Interviewer: The target is a DUF2188 domain-containing protein from Actinomycetes.

Target sequence: MSERHVVPDRATGGGWKVTGADSAESQTATQADAIDEAEQELRHSGGGELLIHGLRGQVCDKRLVQSRTEEA

Starting antibody Fv, numbered sequentially along the heavy (H:) and light (L:) chains: VH: EVQLVQSGAEVKKPGSSVKVSCKASGGTFSNSAISWVRQAPGQGLEWMGGILPYWGTANYAQKFQGRVTITADESTSTAYMELSSLRSEDTAVYYCARVLFTITQTDEVSWGQGTLVTVSS VL: NFMLTQPHSVSESPGKTVTISCTRSSGDIGWYLVYWYQQRPGSAPTTVIYRIDKRASGVPDRFSGSIDSSSNSASLTISGLKTEDEADYYCQSTKYSISDSVFGGGTKLTVL

Co-folded model of the target and the binder:
Amino acid sequence: MSERHVVPDRATGGGWKVTGADSAESQTATQADAIDEAEQELRHSGGGELLIHGLRGQVCDKRLVQSRTEEA
Amino acid sequence: EVQLVQSGAEVKKPGSSVKVSCKASGGTFSNSAISWVRQAPGQGLEWMGGILPYWGTANYAQKFQGRVTITADESTSTAYMELSSLRSEDTAVYYCARVLFTITQTDEVSWGQGTLVTVSS
Amino acid sequence: NFMLTQPHSVSESPGKTVTISCTRSSGDIGWYLVYWYQQRPGSAPTTVIYRIDKRASGVPDRFSGSIDSSSNSASLTISGLKTEDEADYYCQSTKYSISDSVFGGGTKLTVL
């Protein structure tokens, strides 16, 4: 299963980013937008786990995201 | 080592409410999920509800909708479960349980010591 | 919502292997968290398995967890069975996170 993290982007002073081995490493203005982006990445990459970090870097939530398969 | 310490045993009358506390020593709840689970005498474990203190959101089992309220107080690292409109079948040991989130897949679950609530005869 | 179904009881002799099943009524069990708890009489539960197949600290490696997608079930397997393993065992599974979950009805393990 793939893994993604939503973390504070300290370089941008209040932004958020998605990280992981296969991540596009998107940056967003809000945590909510980073979560949405990370869930989309996981749905399209075979599913996996999302770890959501708070502002101090601590893990505050973990979610399992199922893959989505498009029909031909 | 984080331990969960629950409030003491209570004896209640039918129709009243009870509020049980669960204090985490040495930490905060923002990196945790807190569940409330009860066990009637001779019965199995029954999930009542849970809360993610970071979001402040609680979820409840359908059986307890409307009677249970679960809250968390970050400043005291304490979670609460309040059960209203008590009946004799609510006599049980009430447990809190905490899942401590980590950056790895080593989430650990800790259990409080339990709180006996007896709904009087 | 969903239910978790466990056998009411299982028994086996010391040294043998026992498997306790936990069948989820809806949703593919492989996409949710599964936890296993042990409870001895008069005690609070303790964690045996978290996140489907991870052993909690101090739990012997003869305890293992697994998933079977075809039956939509999780299993707790105890090999090299010992009399000290006699207890009640509960599974728990989630919807989005552990804060929205369900317990199975429990399984009494007897070691004969």
């Amino acid at each position: 299963m793939s893994e993604r993290h939503v973390v504070p982007d300290r370089a941008t002073g209040g932004g958020w980013k998605v990280t992981g081995a296969d991540s596009a490493e998107s940056q967003t203005a809000t945590q909510a937008d980073a979560i949405d982006e990370a869930e989309q990445e996981l749905r399209h990459s075979g599913g996996g786990e999302l770890l959501i970090h708070g502002l101090r870097g601590q893990v505050c939530d973990k979610r399992l995201v199922q893959s989505r398969t498009e029909e031909a | 080592e984080v331990q969960l310490v629950q409030s003491g045993a209570e004896v209640k009358k039918p129709g009243s409410s009870v509020k049980v506390s669960c204090k985490a020593s040495g930490g905060t709840f923002s990196n945790s999920a807190i569940s409330w689970v009860r066990q009637a005498p001779g019965q199995g474990l029954e999930w009542m509800g849970g809360i993610l203190p970071y979001w402040g959101t609680a979820n409840y089992a359908q059986k307890f909708q409307g009677r249970v309220t679960i809250t968390a107080d970050e400043s005291t690292s304490t979670a609460y479960m309040e059960l209203s409109s008590l009946r004799s079948e609510d006599t049980a040991v009430y447990y809190c349980a905490r899942v401590l989130f980590t950056i790895t897949q080593t989430d650990e679950v800790s259990w409080g010591q339990g709180t006996l609530v007896t709904v009087s005869s | 919502n969903f239910m978790l179904t466990q056998p009411h009881s299982v028994s086996e002799s010391p040294g043998k292997t026992v498997t306790i099943s936990c069948t989820r009524s809806s949703g593919d069990i492989g996409w949710y968290l599964v936890y296993w708890y042990q409870q001895r009489p008069g005690s609070a539960p303790t964690t045996v398995i978290y996140r489907i197949d991870k052993r909690a600290s101090g739990v012997p490696d003869r305890f293992s967890g697994s998933i079977d997608s075809s039956s939509n079930s999780a299993s707790l397997t105890i090999s090299g069975l010992k009399t000290e393993d006699e207890a009640d065992y509960y599974c728990q599974s989630t919807k989005y996170s552990i804060s929205d979950s369900v317990f199975g009805g429990g399984t009494k393990l007897t070691v004969l």

All structures and binding outcomes discussed here are computed, not measured.

The first candidate is H:p.Asp107Tyr. With the starting design as the reference, is it beneficial, detrimental or neutral?

Designer: Strongly detrimental, by prediction. H:Asp107 in CDR-H3 rests against target Lys62 and forms a salt bridge with it. With tyrosine, no reliable bound arrangement emerges, perhaps because the negative charge is gone or the ring is too bulky.

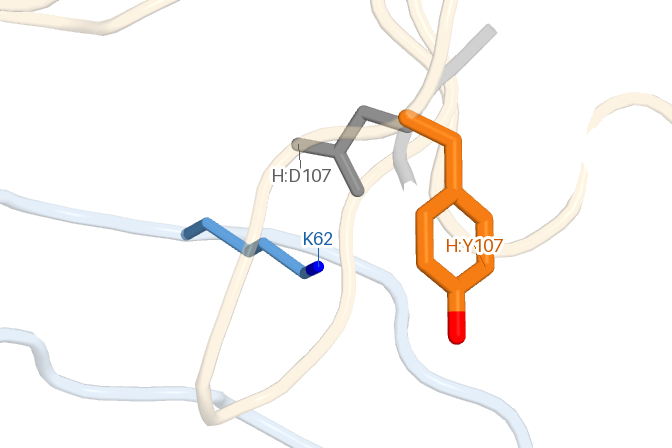
H:p.Asp107Tyr is overlaid on the reference pose near target Lys62, with the old side chain gray, the new one orange and the target blue. Only one of the repeated predictions is pictured each time, with dashes for its possible hydrogen bonds; the text goes by what most predictions agree on, which may be fewer bonds.

Interviewer: Any binding benefit from H:p.Asp107Ser?

Designer: None. It's a large predicted liability, and again the complex is uncertain. Serine is small, so bulk alone cannot explain both results. The likelier shared cause is losing the charge that pairs with target Lys62.

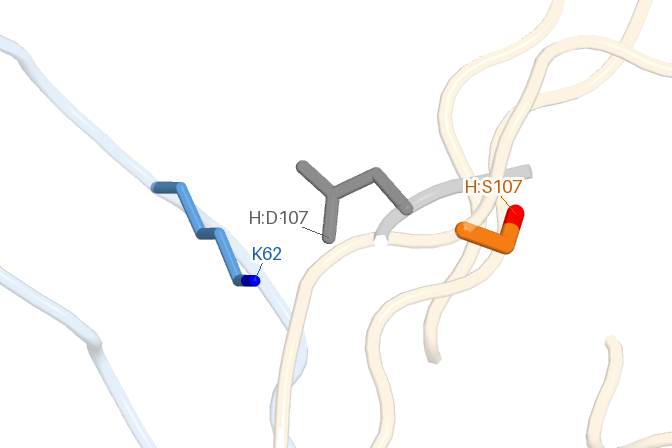
H:p.Asp107Ser is overlaid on the reference pose beside target Lys62.

Interviewer: Does H:p.Trp55Arg reduce the binder's hold on the target?

Designer: Yes, the predicted hold is greatly reduced. H:Trp55 in CDR-H2 lies against target Ile35 in a helix and Ile52 in a strand, and hydrogen-bonds to target Asp61. The arginine candidate cannot be placed with confidence. Its charge might suit the aspartate, but it probably cannot cover the isoleucines as a broad ring does.

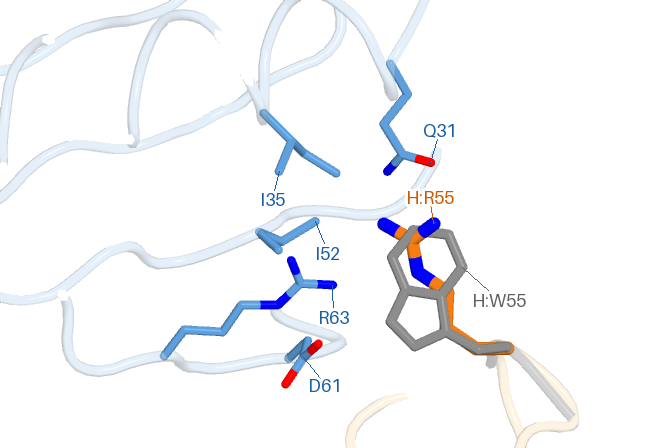
H:p.Trp55Arg is overlaid on the reference pose near target Ile35, Ile52 and Asp61.

Interviewer: Judge H:p.Tyr54Val: does binding drop?

Designer: Yes, predicted binding drops steeply. H:Tyr54, also in CDR-H2, hydrogen-bonds to target Gln31 and nestles against target Gln31, Gly54 and Cys60. Valine yields no dependable pose, plausibly because it has neither the reach nor the hydroxyl.

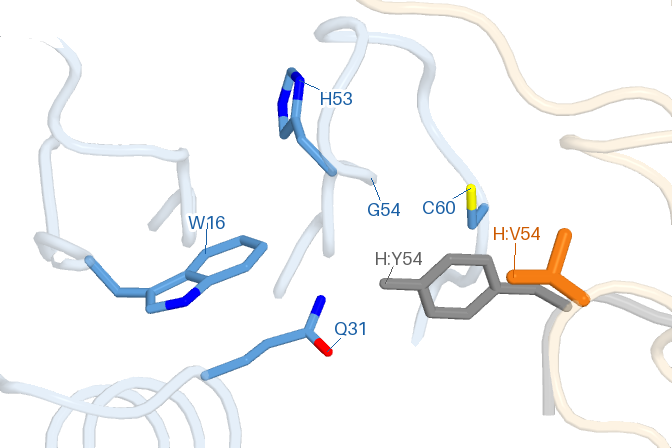
H:p.Tyr54Val is overlaid on the reference pose near target Gln31, Gly54 and Cys60.

Interviewer: Choose a label for H:p.Asn31Leu: beneficial, detrimental or neutral.

Designer: Detrimental, by a wide predicted margin. H:Asn31 in CDR-H1 only grazes target Gln58, Val59 and Cys60, yet leucine leaves the binding arrangement in doubt. Such light contacts don't explain so large a loss.

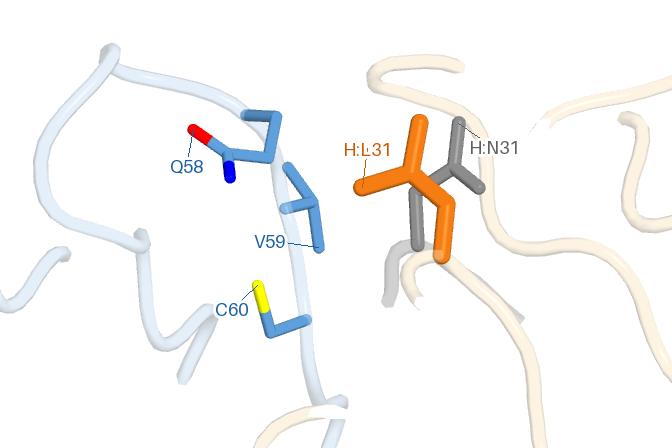
H:p.Asn31Leu appears with target Gln58, Val59 and Cys60.

Interviewer: Any binding benefit from H:p.Thr104Tyr?

Designer: No real benefit or harm is predicted. H:Thr104 in CDR-H3 makes a backbone hydrogen bond to target Lys62, and tyrosine keeps it, which may be why the side chain matters little. Neighbouring H:Ile103 gains contact with target Val59 without evident advantage. The starting design remains the reference.

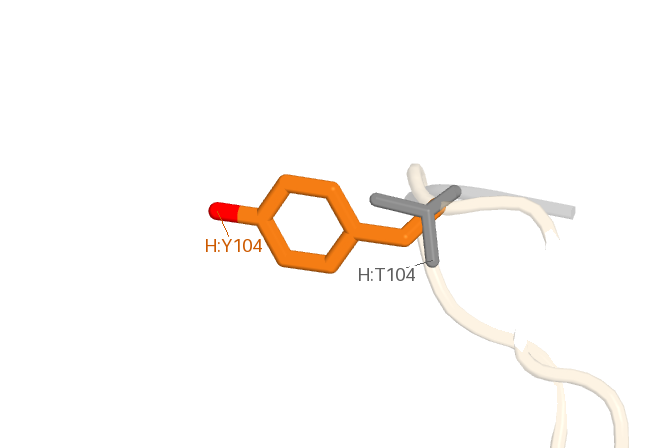
H:p.Thr104Tyr appears with no target residue close enough to draw.

Interviewer: Does H:p.Phe101Lys loosen the hold?

Designer: Yes, the modelled hold is far weaker. H:Phe101 in CDR-H3 lies along the target from Val59 through Cys60 and Asp61 to Lys62. Lysine gives no trustworthy complex. It probably sacrifices that flat packing surface, and may bring positive charge too near target Lys62.

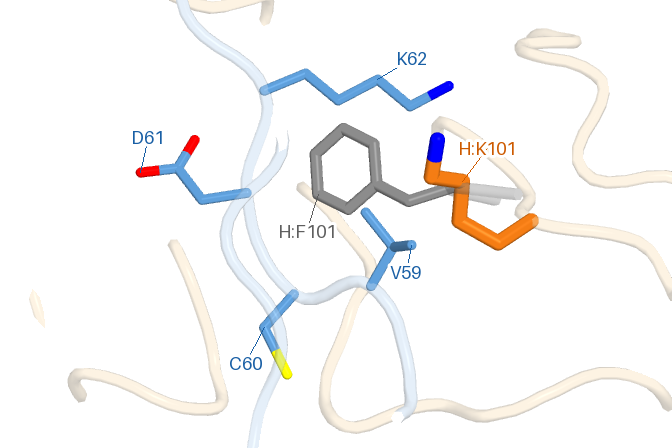
H:p.Phe101Lys is overlaid on the reference pose along target Val59, Cys60, Asp61 and Lys62.

Interviewer: Judge L:p.Leu33Ile: does binding drop?

Designer: No, predicted binding climbs, and this candidate becomes the reference. Both side chains at this CDR-L1 position touch target Leu64. The difference appears in CDR-L3, where L:Tyr96 gains a hydrogen bond to target Glu39 and contact with target Arg63. Moving the side chain's branch point may help indirectly, by changing how the neighbouring loop settles.

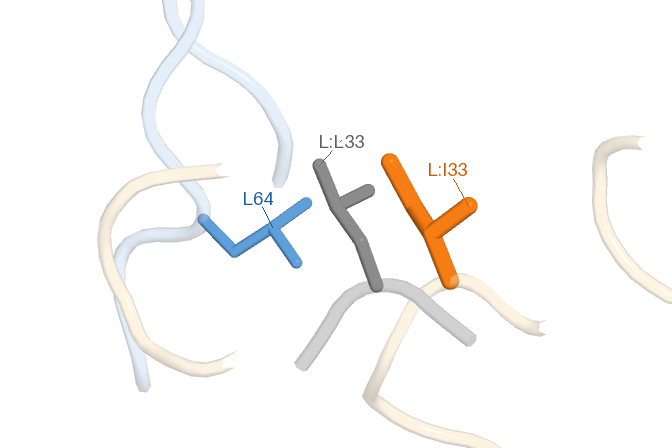
L:p.Leu33Ile appears beside target Leu64.

Interviewer: On this reference, is H:p.Asp107Tyr beneficial, detrimental or neutral?

Designer: Severely detrimental in the prediction. Here H:Asp107 sits near the like-charged target Glu49 while still pairing with target Lys62. Tyrosine leaves the pose unresolved, suggesting that the salt bridge is worth more than any relief from repulsion.

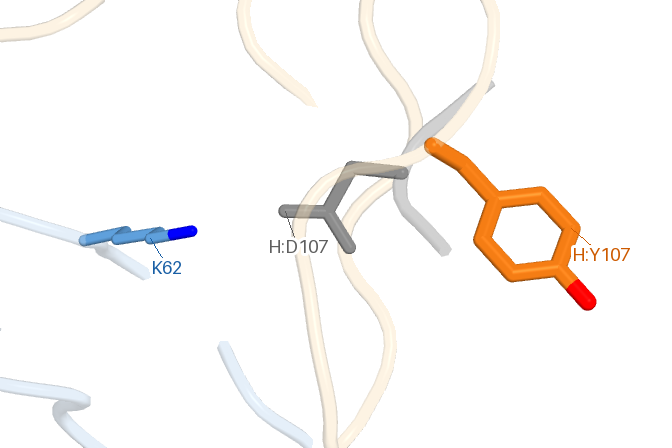
H:p.Asp107Tyr appears beside target Lys62.

Interviewer: Any binding benefit from L:p.Arg51Leu?

Designer: None. It's expected to be a major liability. L:Arg51 in CDR-L2 forms a salt bridge with target Glu49, despite lying near the positive target Lys62. Leucine cannot supply that pairing, which may be why no convincing complex emerges.

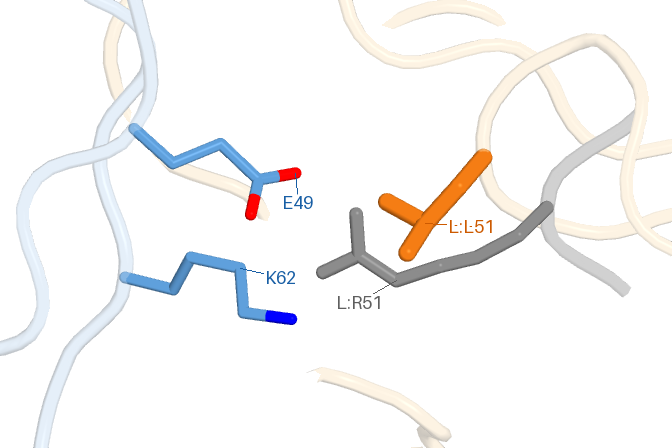
L:p.Arg51Leu appears with target Glu49 and Lys62.

Interviewer: Does L:p.Tyr96Asn reduce the hold?

Designer: No, the predicted hold becomes firmer, so this replacement joins L:Ile33 in the reference. Asparagine keeps the backbone-to-backbone hydrogen bond with target Leu64. It gives up tyrosine's hydrogen bond to target Glu39 and its packing against target Arg63 and Leu64, while L:Ile33 also loses its close fit with that leucine. The ring seems dispensable, but these contacts don't explain the gain.

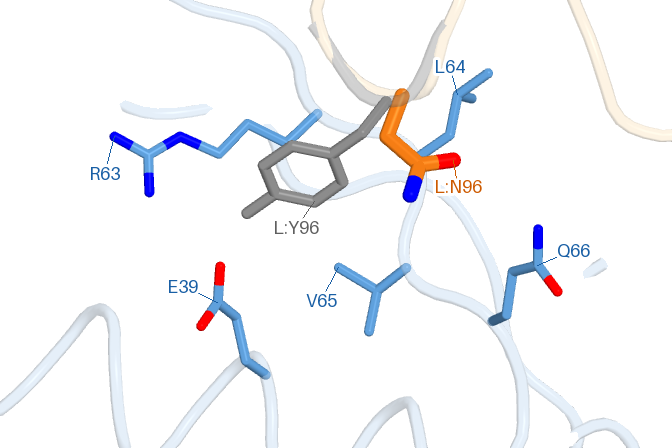
L:p.Tyr96Asn appears with target Glu39, Arg63, Leu64 and Gln66.

Interviewer: Judge H:p.Tyr54Leu: does binding drop?

Designer: Yes, computed binding falls sharply, and the candidate has no well-defined placement. Leucine is longer than valine, yet apparently still cannot reproduce tyrosine's fit against target Gln31, Gly54 and Cys60. Both replacements remove the ring and the hydrogen bond to target Gln31 together, so their separate contributions are unknown.

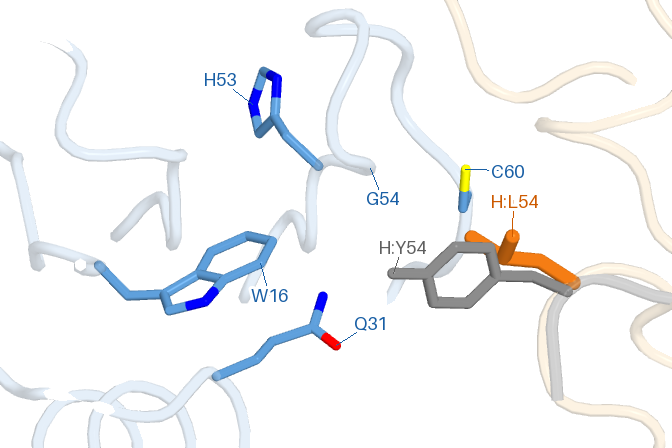
H:p.Tyr54Leu is overlaid on the reference pose near target Gln31, Gly54 and Cys60.

Interviewer: Choose a label for H:p.Asp107Ser on the current reference: beneficial, detrimental or neutral.

Designer: Detrimental, with a large predicted loss. Aspartate's salt bridge and packing with target Lys62 disappear, and serine finds no consistent partner on the target. H:Thr104 also loses its backbone hydrogen bond to that lysine. This again points to a need for negative charge here.

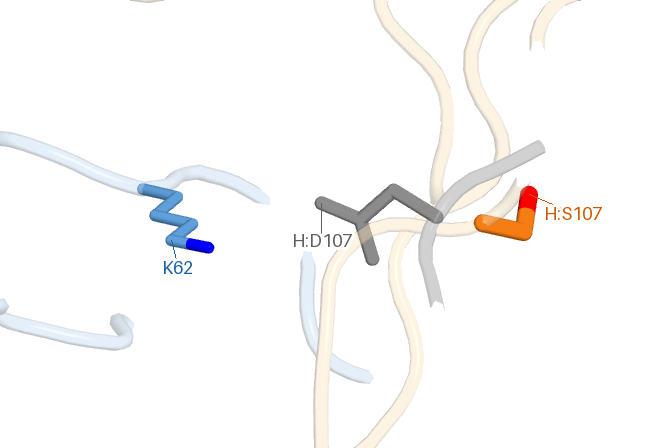
H:p.Asp107Ser appears beside target Lys62.

Interviewer: Any binding benefit from L:p.Ile33Tyr?

Designer: Yes, a predicted benefit, and this becomes the reference. L:Ile33 by now only brushes target Leu64. Tyrosine reaches across the target's strand residues Glu49, Lys62 and Leu64, and hydrogen-bonds to the glutamate. H:Gln105 also gains a hydrogen bond to target Glu49, although H:Thr104 loses its backbone bond to target Lys62. A ring with a polar tip seems well suited to this partly hydrophobic, partly charged patch.

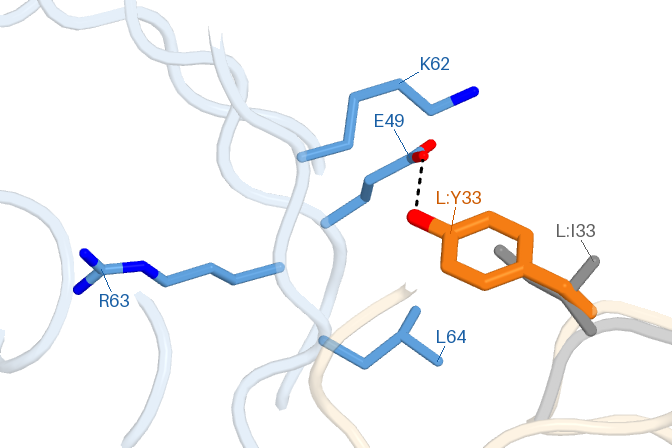
L:p.Ile33Tyr appears with target Glu49, Lys62, Arg63 and Leu64.

Interviewer: Does H:p.Trp55Leu weaken the hold?

Designer: Yes, the predicted hold is much reduced, so the reference stands. Tryptophan covers target Ile35, Ile52 and Asp61 and hydrogen-bonds to the aspartate, whereas leucine merely skims target Gln31. H:Tyr54 loses its hydrogen bond and packing with target Gln31, and H:Gln105 loses its bond to target Glu49.

Other contacts appear: H:Tyr54 bonds to the backbone of target Leu55, H:Asn31 meets target Gln58, and H:Thr104 regains its backbone bond to target Lys62. They evidently don't compensate, and hydrophobic character alone seems insufficient at this position.

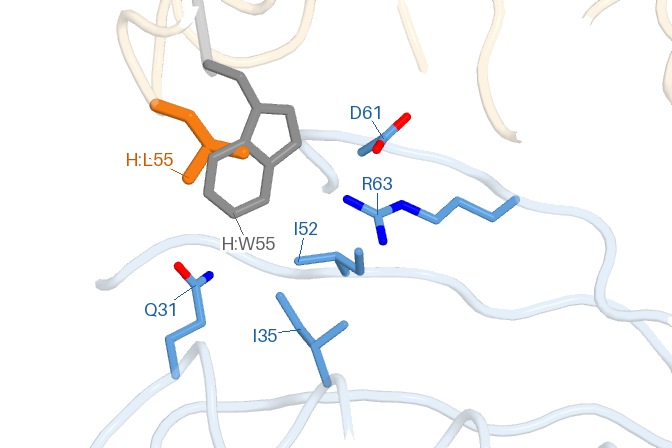
H:p.Trp55Leu appears with target Gln31, Ile35, Ile52 and Asp61.

Interviewer: Which candidate is best overall?

Designer: The one carrying L:p.Leu33Tyr/L:p.Tyr96Asn relative to the start. It is predicted to bind far better than the starting design, with a confidently modelled interface.

Its sequence is: VH: EVQLVQSGAEVKKPGSSVKVSCKASGGTFSNSAISWVRQAPGQGLEWMGGILPYWGTANYAQKFQGRVTITADESTSTAYMELSSLRSEDTAVYYCARVLFTITQTDEVSWGQGTLVTVSS VL: NFMLTQPHSVSESPGKTVTISCTRSSGDIGWYYVYWYQQRPGSAPTTVIYRIDKRASGVPDRFSGSIDSSSNSASLTISGLKTEDEADYYCQSTKNSISDSVFGGGTKLTVL

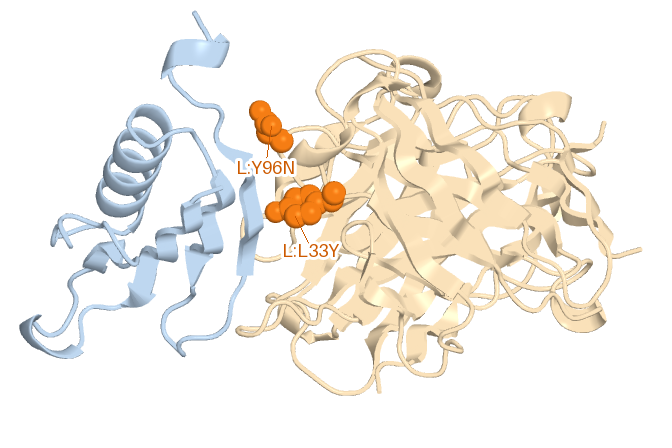
The whole final complex shows the target in pale blue and the binder in pale orange, with the changed side chains L:Tyr33 and L:Asn96 as orange spheres.

Interviewer: What does this target want from a binder?

Designer: The predictions favor aromatic side chains on the heavy chain: H:Tyr54 against target Gln31, H:Trp55 over target Ile35, Ile52 and Asp61, and H:Phe101 along target Val59 to Lys62. They also favor complementary charges, with H:Asp107 facing target Lys62 and L:Arg51 facing target Glu49.

On the light chain, they prefer L:Tyr33, which combines packing with a hydrogen bond to target Glu49. They also prefer the smaller, polar L:Asn96, which in the final complex bonds to target Gln66 and the backbone of target Leu64. L:Trp31 covers a broad patch including target Met1, Gly47 and Gln66, though no replacement tests its importance.

They argue against trading those heavy-chain rings for aliphatic or positive side chains, neutralizing either salt bridge, or putting leucine in place of H:Asn31, however slight its contacts look.